Substitutions in a minibinder against Granulicatella ribonuclease 3

The target is ribonuclease 3 from Granulicatella, possibly a single domain of it.

Target sequence: MYSIEQFKEKIAKEFQIQFKNENYLKEALTHSSYANEHKDCKGIYNERIEFLGDAVLELFISNWLYRQMPTKKEGELTKLRAQIVCEESLSTLAKECELDKYLLLGKGERASKGHENPAVLCDVFEAFVGAIYLDQGFEGASQFLTQVIISKIKDGRFTLVGDFKTELQEYFQRNGNVNIRYELLKEEGPSHARYYTVQVHVNDKGYEIGEGKTKKAAEQLSARRTLEKLNVIS

Starting binder sequence: GRRMVERRRALVAIAVQEAQKIFDENPEPTPEHLSAAAAFLAAAAEQLRHLRESGDFDDELAGYADQVAELEAAVREAKQ

The predicted pose of the binder on its target:
């Protein structure tokens, strides 16, 4: 038995979200099929709050991509954003947040396995973002989205992760030619589970160290950390 | 369609609001504040461009466009 009270406890523990107005959360979790069968919903369901959450999510991702990838053209940013906010991605995130379990569906919709429908799951994820936004502003929504989306980008879920090696090259090249190389500091583990540690050098000065399961991943992390240290990206 | 226009309008409103809030709350904004404001303003400008191209540009959106221009100037001045 899944209840809104159980979900409130879960999101407080996992995401540090405590709704000040719980009606936003109830609205976000209410599918139109449920509202049609339950007159106490007074015709209120998640499509309007989903609409708002869609805009909030797009703005969050756009802001993040713009700041992290200052040399990428608008068309490239649009393509990267689409990968992050596509139906497949958002439905997966919805399941990881257990929104599929707490989504309120009418009897017919549940019998048709609406809680497994990627479109329905995508919608409830956006509705949940909209609810957080209404209750806690853009800062609250950003905190949640950082925890569930940005962490996954950093862990390599999306192959769109910006080419930080290229960003670092372009940053230093703004003032002329530059020599950038990646020194392999350590290689560990068996041949099928190698782990690499590298350090980027710019004009023979060592910068940040990165690690990864491939040399490229370690190099990208080294470049990223260097850009962060230099305050080029956050 | 009509839903896309409304979505773009919502994004413009939120982005402009967040950029303005940064300046309202931070009389001497940090470089990080300015970076965030610039990103919000860029997002708003992109949506305003689409709305102009689609012919869905009204007086409310013109007001947002003016505010974007003012805040962009404020970002540039604060970086000096």
């Amino acid at each position: 038995m899944y209840s809104i009270e159980q979900f409130k406890e879960k999101i407080a523990k996992e995401f540090q979200i405590q709704f000040k107005n719980e009606n936003y959360l109830k609205e976000a979790l209410t599918h139109s099929s449920y509202a049609n069968e339950h007159k106490d919903c007074k015709g209120i369901y998640n499509e309007r709050i989903e609409f708002l959450g869609d805009a909030v999510l797009e703005l969050f991702i756009s802001n993040w991509l713009y700041r992290q990838m200052p040399t990428k053209k608008e068309g490239e940013l649009t393509k990267l954003r689409a990968q992050i906010v596509c139906e497949e991605s958002l439905s997966t995130l919805a399941k990881e947040c257990e929104l599929d379990k707490y989504l309120l569906l009418g009897k017919g919709e549940r019998a048709s396995k609406g809680h497994e429908n990627p479109a329905v799951l995508c919608d409830v994820f956006e509705a949940f973002v909209g609810a957080i936004y209404l209750d806690q502003g853009f800062e609250g929504a950003s905190q949640f989205l950082t925890q569930v989306i940005i962490s996954k980008i950093k862990d390599g879920r999306f192959t769109l992760v910006g080419d930080f090696k290229t960003e670092l090259q372009e940053y230093f090249q703004r003032n002329g030619n530059v020599n950038i190389r990646y020194e392999l500091l350590k290689e560990e583990g068996p041949s099928h589970a190698r782990y690499y540690t590298v350090q980027v050098h710019v004009n023979d000065k060592g910068y940040e160290i990165g690690e990864g399961k491939t040399k490229k991943a370690a190099e990208q992390l080294s470049a990223r950390r260097t850009l962060e240290k230099l305050n080029v990206i956050s | 369609g009509r839903r896309m226009v409304e979505r773009r309008r919502a994004l413009v409103a939120i982005a402009v609001q967040e950029a303005q809030k940064i300046f309202d709350e931070n009389p001497e904004p940090t470089p990080e504040h300015l970076s965030a404001a610039a990103a919000f303003l860029a997002a708003a400008a992109e949506q305003l461009r689409h709305l102009r191209e689609s012919g869905d540009f009204d007086d409310e959106l013109a007001g947002y466009a003016d505010q974007v221009a003012e805040l962009e100037a404020a970002v540039r001045e604060a970086k000096q």

All structures and outcomes described here are computed predictions, and none has been measured in an experiment.

The first round makes the substitution L11→I in the binder's first helix, and the change seems to help predicted binding. Leucine lies against target E58 and L59, whereas isoleucine lies against target A55 and E58. The two side chains are equally large and both hydrophobic, so the gain probably comes from shape, with isoleucine branching closer to the backbone. This variant becomes the template, meaning the best design so far and the one on which the next substitution is made.

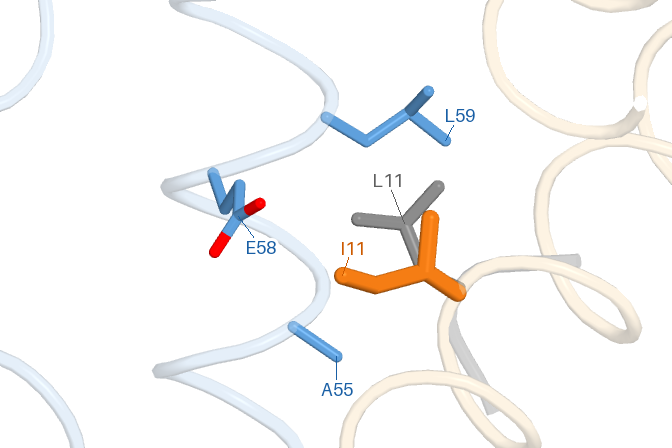
Binder L11→I is shown with target A55, E58 and L59, with the old side chain in gray, the new one in orange and the target residues in blue. Dashes in these pictures mark polar contacts in a single prediction; only those that persist from model to model count as bonds in the text.

The I11→N variant shows much poorer predicted binding than the template. Isoleucine offers a nonpolar surface to target A55 and the side chain of E58, but the asparagine variant cannot be placed reliably on the target, so its contacts are unknown. A likely explanation is that a polar amide is costly to bury at a site that accepts both leucine and isoleucine. The template keeps I11.

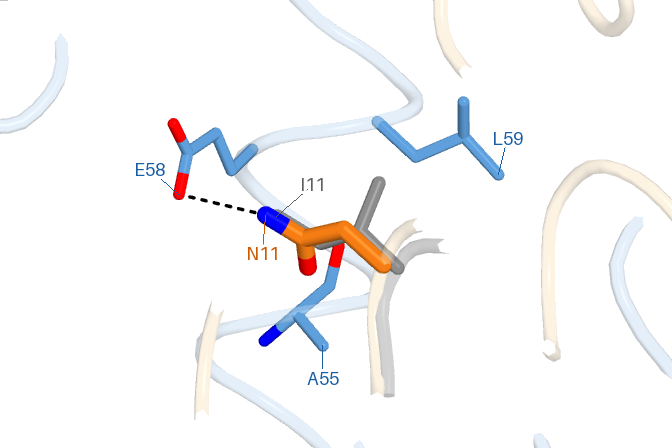
Binder I11→N is shown with target A55, E58 and L59.

Computationally, the binder carrying E6→F binds comparably to the template. Both glutamate and phenylalanine at this first-helix position rest against target F51, and in the variant binder I11 also reaches target L59. Pairing two aromatic rings might look attractive, but here it brings no clear advantage, and the substitution is not carried forward.

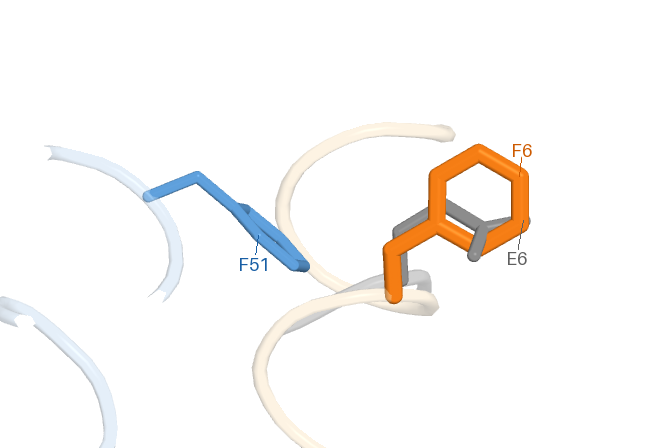
Binder E6→F is shown with target F51.

For F40→K, in the second helix, the result is that predicted binding deteriorates sharply. The phenylalanine ring sits against target L59 and F138, while the lysine variant yields no dependable bound arrangement. Lysine presumably fails to cover this hydrophobic patch as the ring does, and it also brings a charge to a nonpolar surface. F40 is retained.

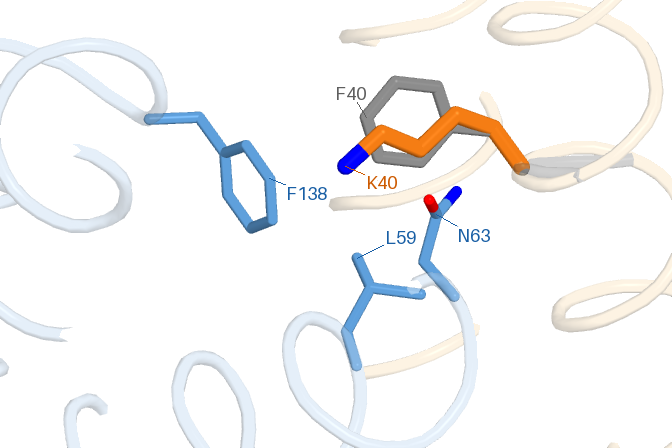
Binder F40→K is shown with target L59, N63 and F138, with the variant superimposed on the earlier design's pose.

Modelled binding to the target under E18→A is severely impaired. In the template, this first-helix glutamate leans on target F138, and with alanine the binder's position on the target becomes uncertain. The methylene groups of glutamate may supply packing that alanine is too short to provide, although that contact alone does not readily explain so large a loss. E18 stays in the template.

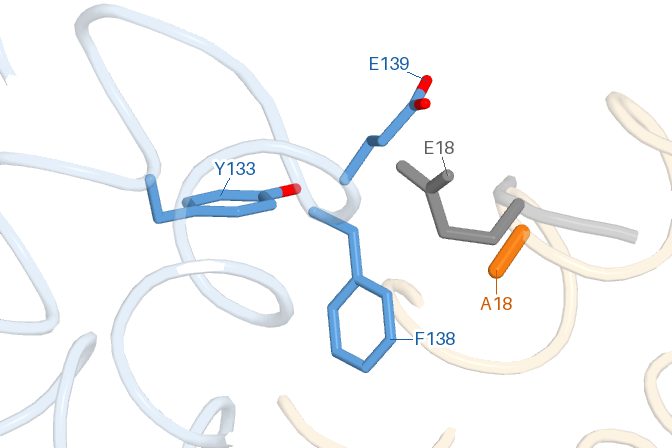
Binder E18→A is shown with target Y133, F138 and E139.

The next round assesses I22→A, and the variant is predicted to bind about as strongly as the template. Neither residue at this first-helix position makes a lasting contact with the target, which is consistent with the side chain being shortened at no apparent cost. The template is unchanged.

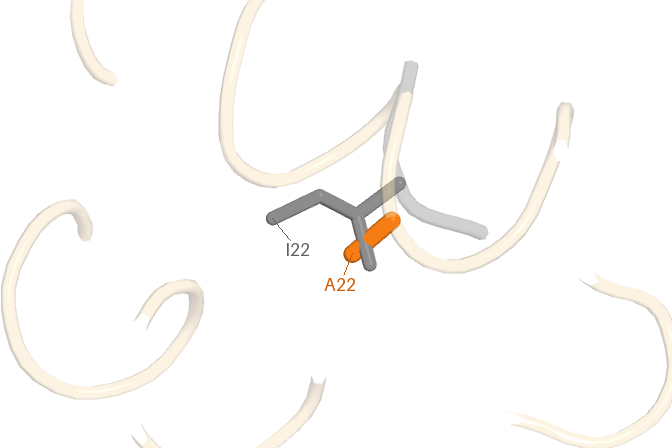
Binder I22→A is shown, with no target residue near enough to be drawn.

The A10→Y change seems to do little to predicted binding. Alanine, in the first helix, only grazes target F51 and A55, whereas tyrosine makes fuller contact with target F51 and reaches L52. There appears to be room for a large ring here, but the added contact does not translate into a better outcome, and A10 is kept.

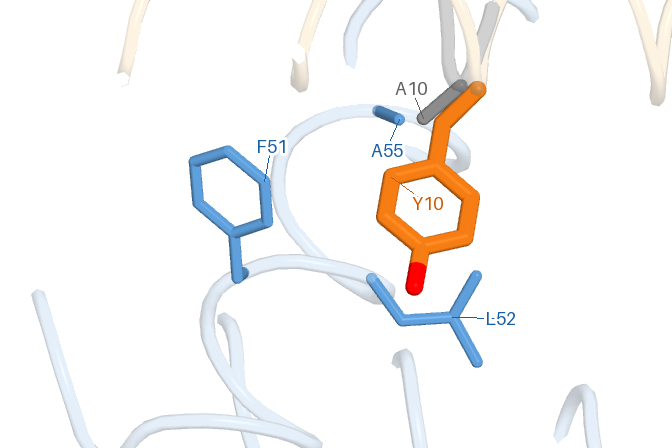
Binder A10→Y is shown with target F51, L52 and A55.

At the same position, the A10→D variant shows poorer predicted binding. Aspartate, like alanine, only brushes target F51 and A55, and a new contact between binder I11 and target L59 does not offset the loss. Since the much larger tyrosine is tolerated, size is an unlikely cause. More plausibly, a carboxylate is unfavorable beside these nonpolar residues. The template again keeps A10.

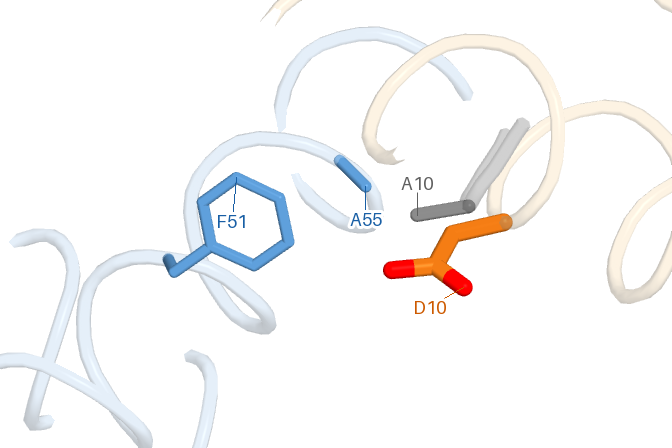
Binder A10→D is shown with target F51 and A55.

In the computed comparison, the binder carrying A39→Y binds far less favorably than the template. Alanine on the second helix nestles against target N63, Y66 and R67, and no trustworthy placement emerges for the tyrosine variant. If a methyl group already meets the target helix here, a phenol ring probably cannot fit without pushing the helices apart. The substitution is set aside.

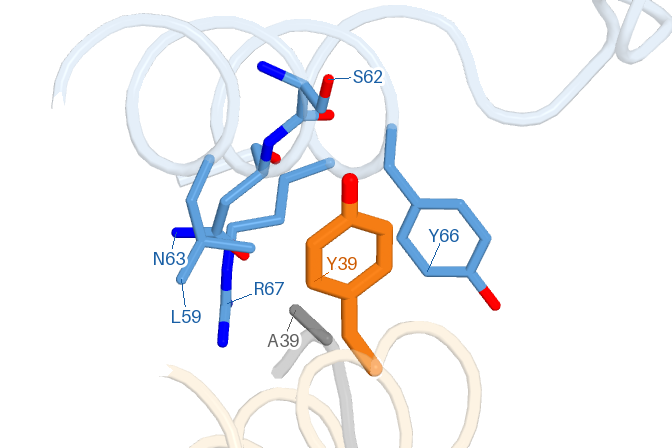
Binder A39→Y is shown with target L59, S62, N63, Y66 and R67.

For R7→K, in the first helix, the result is that predicted binding improves. Arginine lies against target D54 and forms salt bridges with both D54 and E58. Lysine preserves these interactions and also packs against target A55 and E58, while binder I11 gains contact with target L59. The slimmer side chain may settle more closely on the target helix while still complementing its negative charge. K7 enters the template.

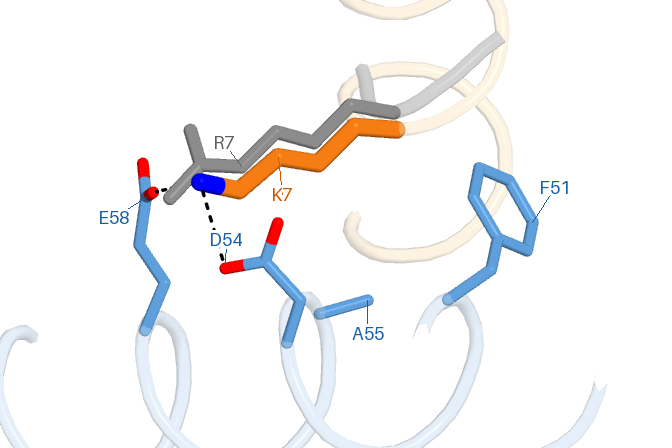
Binder R7→K is shown with target F51, D54, A55 and E58.

Modelled binding under A39→G is greatly improved. Alanine presses against target N63, Y66 and R67, whereas glycine only skims N63 and Y66, so added contact at this position cannot account for the gain. Taken with the tyrosine result, the outcome suggests a spot so tight that even a methyl group crowds it. Glycine usually destabilizes a helix, but relief of that crowding may matter more here. G39 is carried forward.

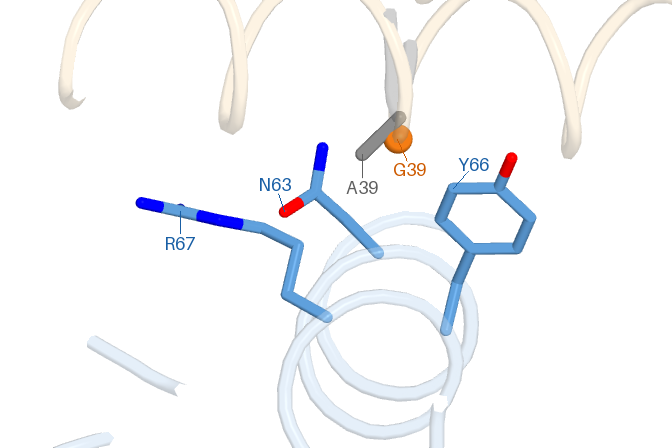
Binder A39→G is shown with target N63, Y66 and R67.

The next round assesses I14→L, in the first helix, and the variant is expected to bind about as strongly as the template. Isoleucine touches target L59 and Y133, while leucine keeps Y133 and exchanges L59 for A55 and V56. Binder K7 also loses its contact with target A55. The hydrophobic packing seems to be redistributed without net benefit, and I14 remains.

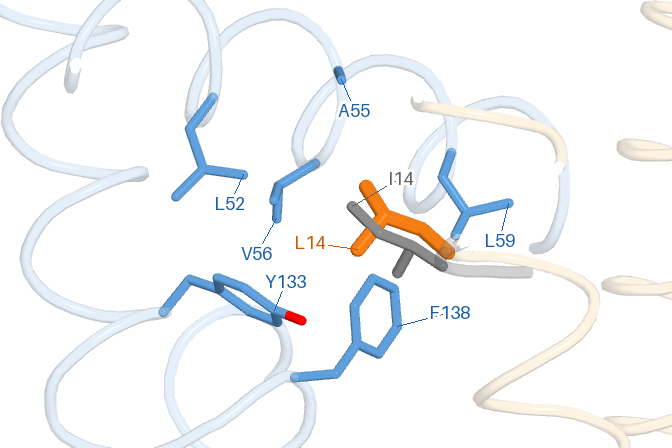
Binder I14→L is shown with target L52, A55, V56, L59, Y133 and F138.

The A42→I change seems to hurt predicted binding badly. Both residues sit against target Y66, so the contacts alone do not explain the difference. Binder position 42 lies about one turn from G39 on the second helix, and a bulky, β-branched side chain may obstruct the same close approach to the target. The template keeps A42.

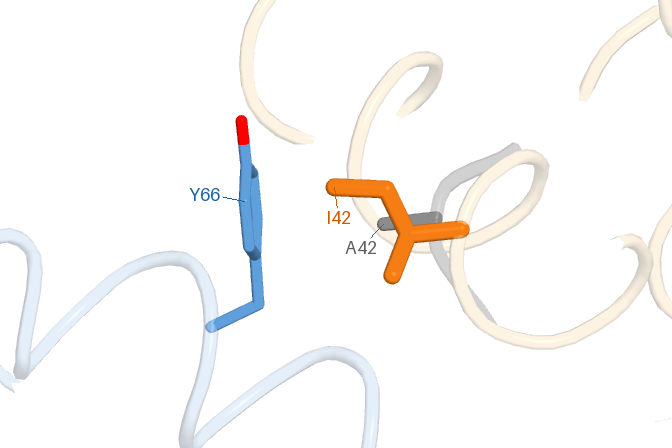
Binder A42→I is shown with target Y66.

The E6→L + A36→L variant shows better predicted binding than the template. On the first helix, L6 rests on target F51 as glutamate does. On the second, L36 retains the backbone hydrogen bond to target N63 and adds packing against target R67. Binder R3 and K7 also come into contact with target F51. Better nonpolar coverage of that ring, of the aliphatic stem of target R67, or of both could underlie the gain, but neither substitution is tested alone, so neither can take the credit. Both enter the template.

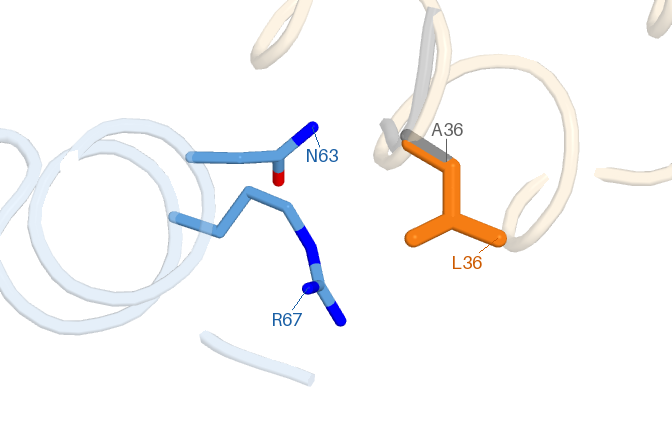
Binder A36→L is shown with target N63 and R67.

Computationally, the binder carrying V16→I + H33→Q binds on a par with the template. Position 16 is in the first helix and position 33 in the second, and neither engages the target consistently before or after substitution. The neutral outcome fits their lack of a direct role at the interface, and the pair is not adopted.

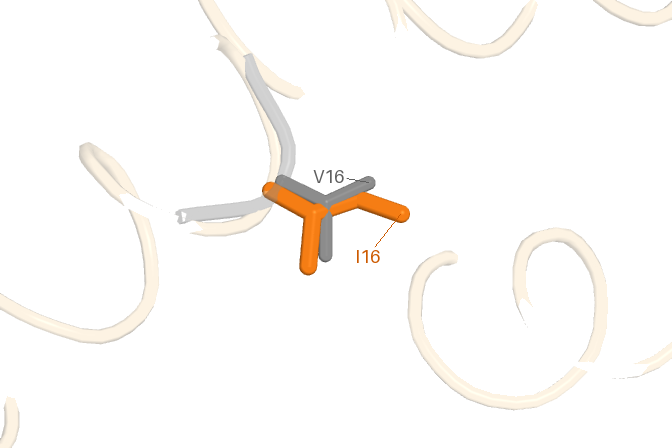
Binder V16→I is shown, with no target residue near enough to be drawn.

For E32→D + L36→F, both in the second helix, the result is that predicted binding holds steady. Aspartate keeps the hydrogen bond that glutamate makes to target S234. Phenylalanine, like leucine, lies against target R67 and hydrogen-bonds through its backbone to target N63. Each new residue appears to do the job of the old one, although opposing effects cannot be excluded. The template is unchanged.

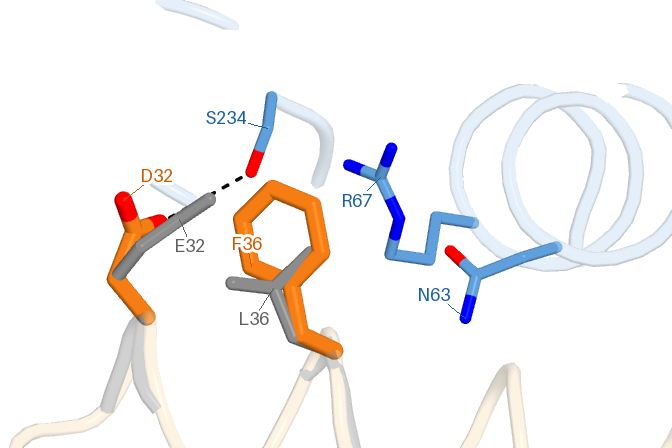
Binder E32→D + L36→F is shown with target N63, R67 and S234.

The best design overall carries E6→L + R7→K + L11→I + A36→L + A39→G. It is predicted to bind far better than the starting binder, and its interface is modelled with confidence.

Final binder sequence: GRRMVLKRRAIVAIAVQEAQKIFDENPEPTPEHLSLAAGFLAAAAEQLRHLRESGDFDDELAGYADQVAELEAAVREAKQ

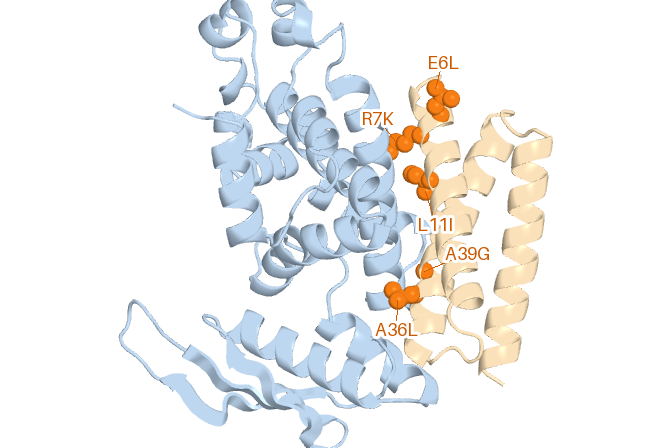
The whole final complex is shown with the target in pale blue, the binder in pale orange and the side chains that differ from the start as orange spheres.

Against this target, the predictions favor a binder that covers a largely helical, hydrophobic surface and complements the charges beside it. On the binder's first helix, position 11 calls for a hydrophobic side chain against target A55, E58 and L59, with isoleucine preferred to leucine. Lysine is preferred to arginine at position 7, where it bridges target D54 and E58. Binder position 14 accepts isoleucine or leucine against target Y133, and binder E18 is best retained beside target F138. On the second helix, the predictions favor keeping the ring of F40 against target L59 and F138, along with very small residues facing target Y66, namely glycine at 39 and alanine at 42. Leucines at binder positions 6 and 36, next to target F51 and R67 respectively, are favored as a pair.

The final model also has salt bridges from binder R3, E46 and R49 to target E50, R81 and E74, respectively, although no round tests them. The predictions argue against a polar side chain at binder position 11, a negative charge at 10, a positive charge at 40, truncation at 18 and added bulk at 39 or 42. They do not reward extra contact as such, since a large ring at position 10 brings no clear gain while removing the side chain at 39 brings a large one.